Fitting a minibinder to the strands and loops of an acyltransferase

An exposed stretch of strands and loops poses two chemical problems: its backbone needs hydrogen-bond partners to replace water, and its mix of greasy and polar side chains needs neighbours of matching shape. Here the target is an acyltransferase from an unclassified Cryobacterium, possibly just one domain, and the binder has 65 residues. All structures and binding outcomes below are computed predictions, not measurements.

Target sequence: MGIAVDRDGTLNIGEHVFLNQGVSIAARTTITIGDHTKIADLVTIQDTNYHRVSPDEPVVSAPITIGRNVWLGRLSIISPGVTIGDNAVVAAGSIVTKDVMPNTVVAGTPAKFLRSFTTPPGWVRD

Starting binder: MAKLWANFVDPSPNRPEQVEVLKADDDRLRLRVFYADGTTRVKEVPVNLKSGEISSIEADDLRPD

The two are predicted to dock like this:
């Protein structure tokens, strides 16, 4: 398992977070991952683009917040500044560039809303 | 670039496949490691989760021995 935090970054990891092979977490600002979140193989969570798009634009760096009991599908990418609400599901291979509401499924490149669902209070995904 | 271990060609039955974070402190993670042979072991690994030196966790850090 590879977890790296750059000298200016902070990574907060909750309890019972599951991490699979090839996951990359790179924090230049702050990345927070809530309890019971499951992060599948080869997921990338990176709060900085490292490079500017043009000389007239800044390097984008902004914190990422991932809630409790989230499921990040295999090969998904979480972009700088994204908040992912509790219990949300990011489908495999998705690129998340905007916030994800709690109790929703998103998919695609870029990820878009697919559907909502309900959960009992305190439910933990198996 | 720091990445979680990824050795998809490691043939050993004790290769680490998944970890569960049991506790995260600023300088240490307590992990339950799941191995390819279906066994598990609790390990503590050093990290730096606050501003400081870059740290990473390699497959060798997660081996059962």

In the starting model, the binder's second strand pairs with the target between His16 and Leu19, while a binder loop, residues 49 to 52, follows the target from Arg7 to Leu11. Each round modifies the best design so far and is compared with it.

What is the verdict on L4F + L29Y? Detrimental to predicted binding. Binder Leu4 skims several target residues, whereas Phe4 only brushes target Met1. In the third strand, Tyr29 reaches target Ile13, but binder Ala24 loses that same partner and binder Leu49 loses its backbone bond to target Leu11. The new contact may simply displace older ones.

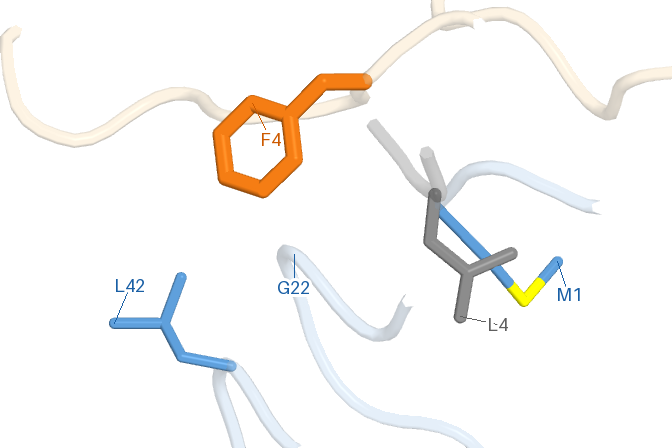
L4F near target Met1, Gly22 and Leu42, with the old binder laid onto the new pose; the old side chain is gray, the new one orange and target residues blue. Only one of the repeated predictions is pictured each time, with dashes for its possible hydrogen bonds; the text follows the consensus of the predictions, so the two can differ.

Does L22M + K50V hurt or help binding? It hurts greatly, by prediction. Binder position 22 is marginal with either residue. Lys50 rests its long chain against target Thr10, which the short, branched valine only grazes, and binder Gly52 loses its backbone bond to target Arg7. Lost reach is a plausible cause, though neither substitution is isolated.

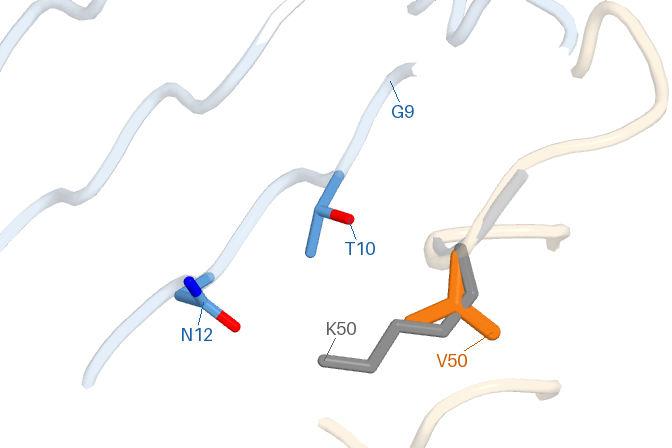
K50V beside target Gly9, Thr10 and Asn12.

How does E17V + Q18R affect the bound state? The modelled complex is destabilised. Binder position 17 stays peripheral. Gln18, in the second strand, lies against target Phe18 and Asn20 and hydrogen-bonds to the latter, while arginine keeps only the packing with Asn20. A neutral amide seems the better match.

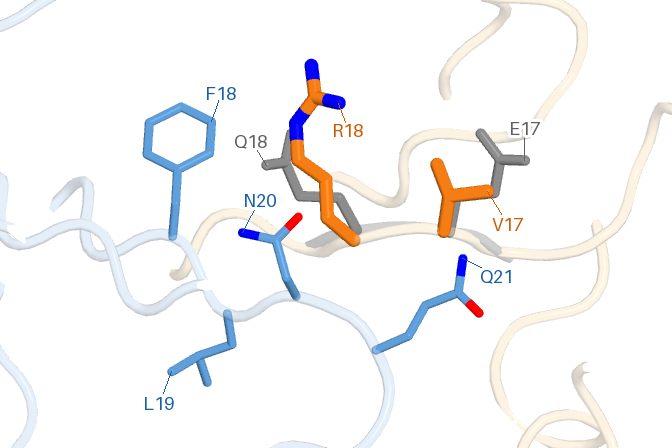
Q18R and E17V with target Phe18, Leu19, Asn20 and Gln21.

Does I57F cost anything? Yes, predicted binding is lost. In the binder's fifth strand, Ile57 touches target Met1, and phenylalanine keeps that contact while adding target Ile3. The contacts do not explain the decline.

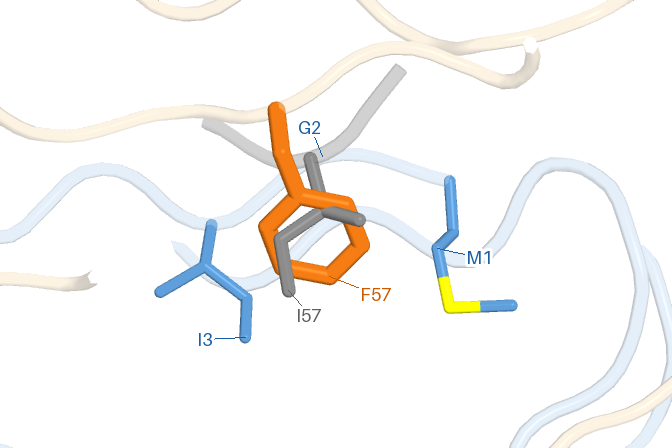
I57F beside target Met1, Gly2 and Ile3.

Is the E20D variant likely to gain or lose affinity? Likely to lose a great deal, and the model no longer places the binder with any certainty. Binder Glu20 hydrogen-bonds to target His16 and lies against both His16 and Phe18. Aspartate has the same charge but is one methylene shorter, which suggests that reach matters here.

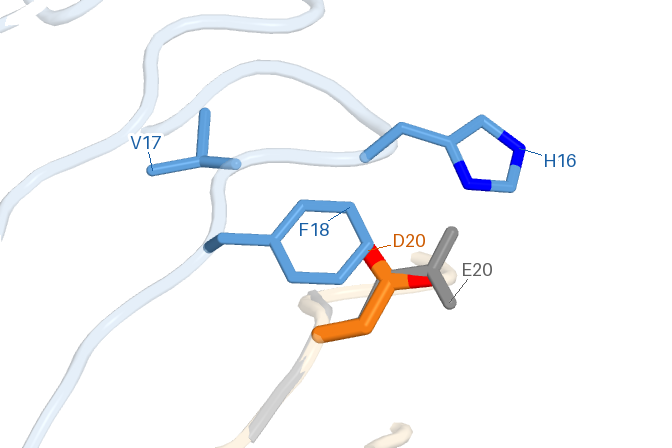
E20D beside target His16, Val17 and Phe18.

Is K3I + V9L enhancing, neutral or detrimental for affinity? Enhancing in the prediction, so both substitutions are carried forward. Lys3, in the binder's first strand, grazes target Met1, Gly2 and Ser24, and isoleucine grazes Val23 and Ser24. Loop position 9 has no consistent partner either way. Binder Phe8 gains target Asp41, while binder Gly52 loses its bond to target Arg7. Isoleucine's preference for strands may help, but the contacts offer no clear explanation.

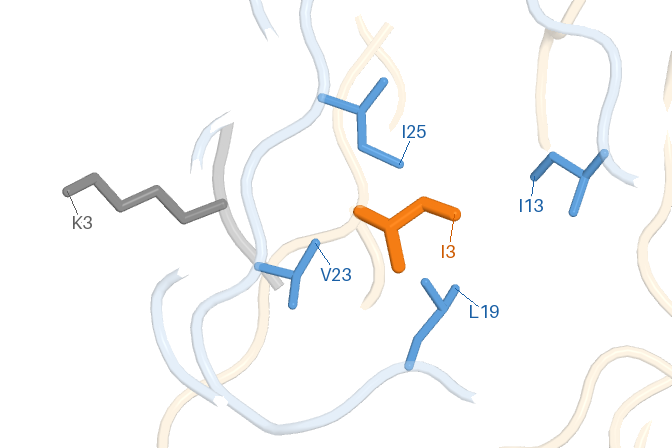
K3I with target Ile13, Leu19, Val23 and Ile25, the old binder laid onto the new pose.

What is the verdict on F34H? Detrimental, as modelled. From the binder's third strand, Phe34 leans on target Phe18, a contact that histidine all but loses. Its smaller, more polar ring probably covers this greasy surface less well.

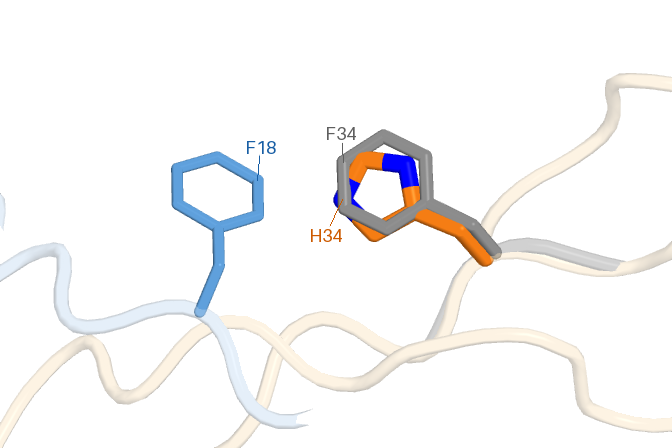
F34H beside target Phe18.

Does A6L hurt or help binding? It is predicted to help, and it is kept. Ala6, in the binder's first strand, hardly reaches target Gln21 and Gly22. Leucine settles against target Leu19 and Val23, and its backbone bonds to Gly22 and Val23. The pose shifts: binder Trp5 gives up target Gln21 and Gly22, binder Met1 meets target Ala26 and Tyr50, and binder Ala2 pairs with target Ala27. The larger hydrophobic side chain seems to anchor the strand in a new alignment.

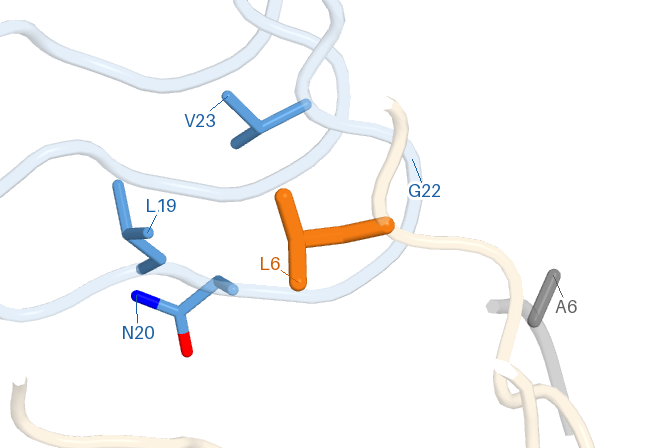
A6L with target Leu19, Asn20, Gly22 and Val23, the old binder laid onto the new pose.

How does S51G affect the bound state? The predicted complex is greatly stabilised, and the substitution stays. By now binder Ser51 only skims target Arg7 to Gly9, and glycine skims a longer stretch, from Val5 to Gly9. The clearer gains lie elsewhere: binder Met1 and Ala2 gain hydrogen bonds to target Asp8, and Met1 reaches target Arg28, although binder Val21 leaves target Leu19. Small, flexible glycine may let the target loop settle against the binder's N-terminus.

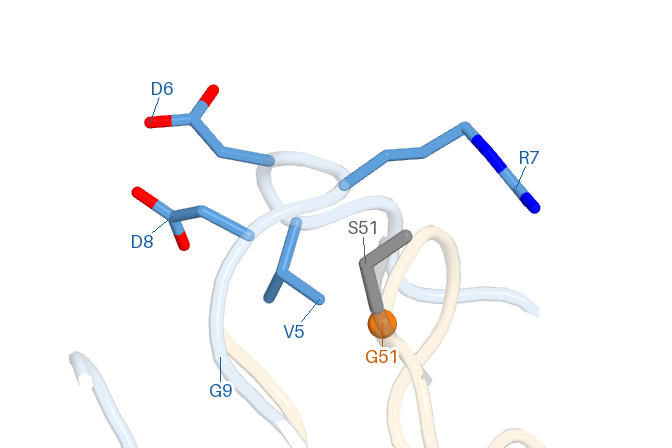
S51G beside the target loop from Val5 to Gly9.

Does M1G + G51Y cost anything? Yes, a large loss of binding is predicted. Binder Met1 nestles among target Ala26, Ala27, Arg28 and Tyr50, with backbone bonds to Asp6 and Asp8. Gly1 holds none of these, and Tyr51 loses glycine's light contact with the target loop. The pose moves, and binder Ala2 loses its partners. Removing an anchor or crowding the loop could each be responsible.

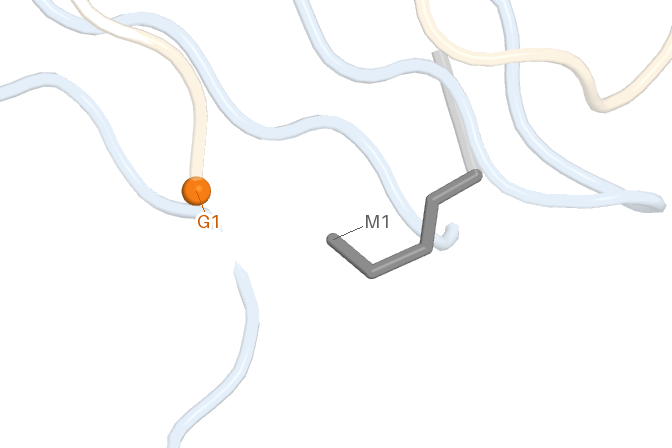
M1G, with the old binder laid onto the new pose and no target residue close enough to draw.

Is L4F + V19L likely to gain or lose affinity? Likely to lose heavily. Binder Leu4 now sits against target Leu11 and Ile25 and pairs with the Ile25 backbone, whereas phenylalanine lies by target Met1 and Gly22. At binder position 19, leucine keeps valine's backbone bond to target Leu19 but loses the packing. The pose shifts, breaking binder Met1's hydrogen bonds. The ring may fit poorly, though both tests of L4F include a second substitution.

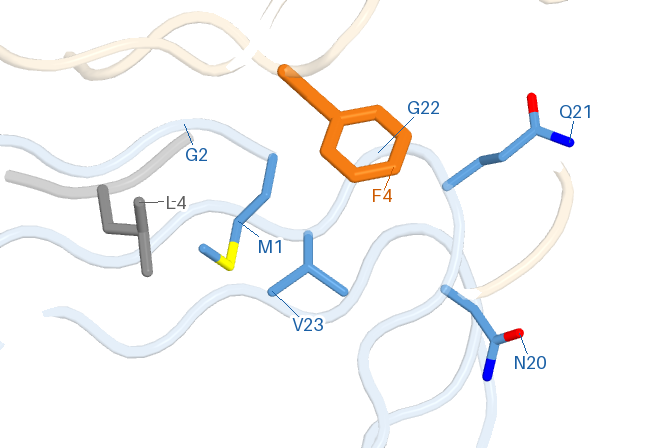
L4F near target Met1, Gly2 and Asn20 to Val23, the old binder laid onto the new pose.

Is A2G enhancing, neutral or detrimental? Strongly detrimental to computed affinity. Binder Ala2 makes backbone bonds to target Asp8 and Ala27 and touches Thr10. Glycine merely brushes target Ala4 and Ser24 in a shifted pose, and binder Met1's hydrogen bonds go too. Losing the methyl group probably removes packing and loosens the strand.

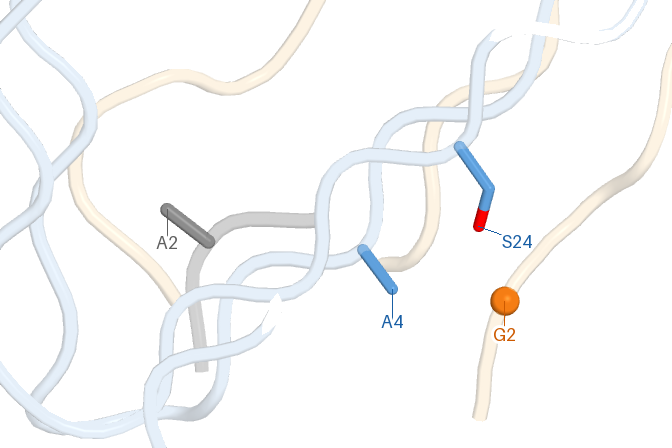
A2G near target Ala4 and Ser24, the old binder laid onto the new pose.

What is the verdict on M1Y? Severely detrimental, the model predicts. Tyrosine keeps none of methionine's contacts, the pose changes, and binder Ala2 parts from target Asp8, Thr10 and Ala27. With neither glycine nor tyrosine holding this site, it appears to need a side chain that is substantial yet slender and flexible.

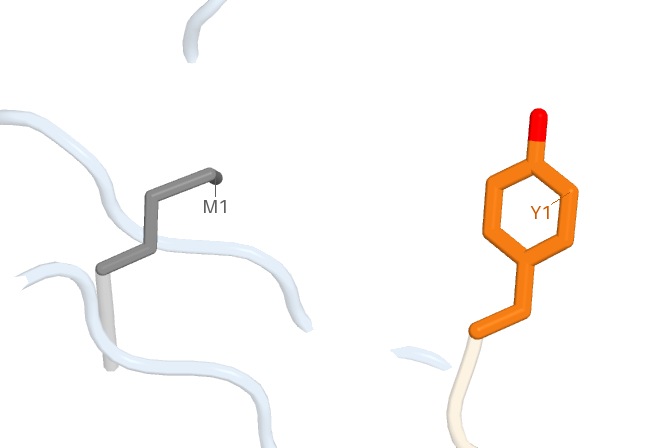
M1Y, with the old binder laid onto the new pose and no target residue within drawing range.

Does K50Q + E53Y hurt or help binding? It is expected to hurt badly. Binder Gln50 keeps lysine's contact with target Thr10 and adds a hydrogen bond to it. In the same loop, Glu53 lies against target Gly2, but tyrosine only grazes Val5. The pose shifts and binder Met1 loses its bonds to target Asp6 and Asp8, which may outweigh the local gain.

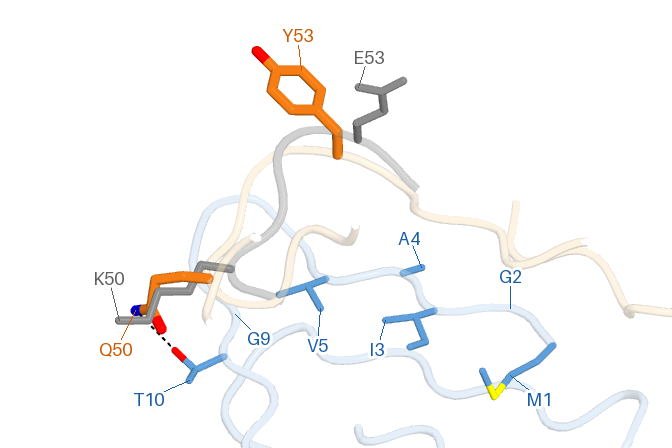
K50Q and E53Y with target Met1 to Val5, Gly9 and Thr10.

How does I3M + E20I affect the bound state? It is strongly destabilised in the model. Binder Ile3 rests on target Ala26, while methionine touches target Gly2 instead, and the binder's N-terminus loses hydrogen bonds to target Asp8. Binder Ile20 still covers target His16 and Phe18 but cannot form glutamate's hydrogen bond. Together with E20D, this suggests a need for both length and polarity, although I3M may share the blame.

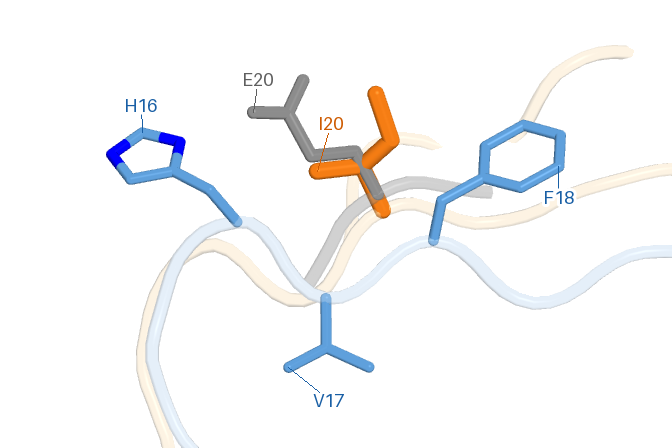
E20I beside target His16, Val17 and Phe18.

Does L9K + E53I cost anything? Yes, predicted binding falls sharply. Binder Leu9 now touches target Gln21 and bonds to it through the backbone, whereas lysine finds no lasting partner. Ile53 trades glutamate's contact with target Gly2 for a faint one with Val5. Again the pose moves and binder Met1's hydrogen bonds break. Both replacements of Glu53 accompany this pattern, but neither is tested alone.

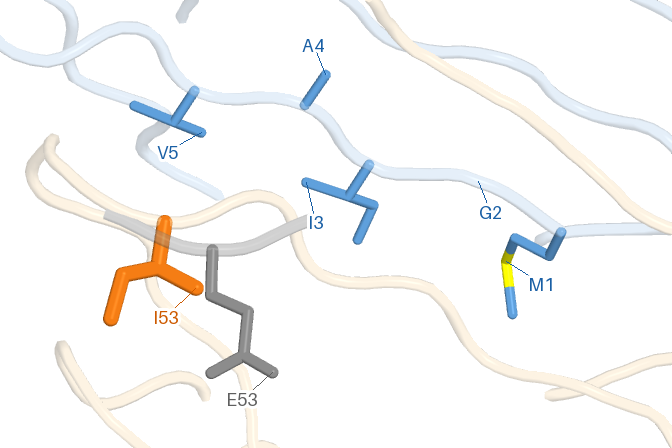
E53I beside target Met1 to Val5.

The best design overall carries K3I + A6L + V9L + S51G. It is predicted to bind far better than the start, and its interface is modelled with confidence.

Final binder: MAILWLNFLDPSPNRPEQVEVLKADDDRLRLRVFYADGTTRVKEVPVNLKGGEISSIEADDLRPD

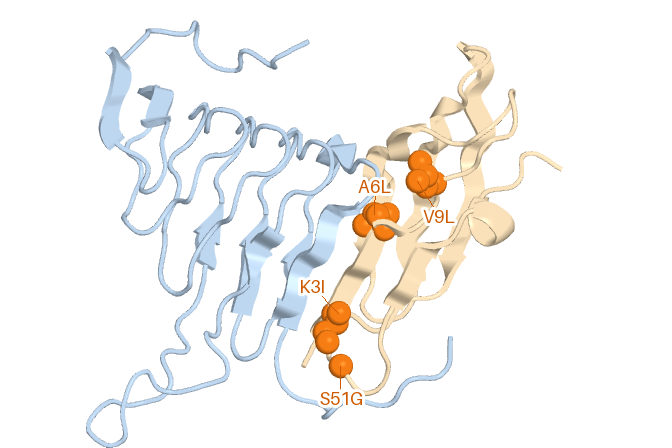
The final complex, with the target pale blue, the binder pale orange and side chains that differ from the start as orange spheres.

For this target, the predictions favor a binder whose first strand pairs along target Gly22 to Ala27 and whose second pairs along His16 to Leu19. The first wants flexible Met1 reaching target Tyr50, small Ala2 by target Thr10, and aliphatic side chains at positions 3, 4 and 6, with the clearest evidence for Leu6 against target Leu19 and Val23. The second wants long, polar Glu20 at target His16 and, less certainly, the amide of Gln18 at target Asn20, while binder Phe34 covers target Phe18. In the binder's loops, glycine is favored at 51, and Leu9, Lys50 and Glu53 are worth retaining, on evidence from paired substitutions only.

The predictions argue against shortening binder Glu20, making position 34 polar, putting glycine at 1 or 2, and placing aromatic rings at 1, 57 and probably 4. They also caution against accepting a new local contact if it comes with the loss of the hydrogen bonds between the binder's N-terminus and target Asp6 and Asp8.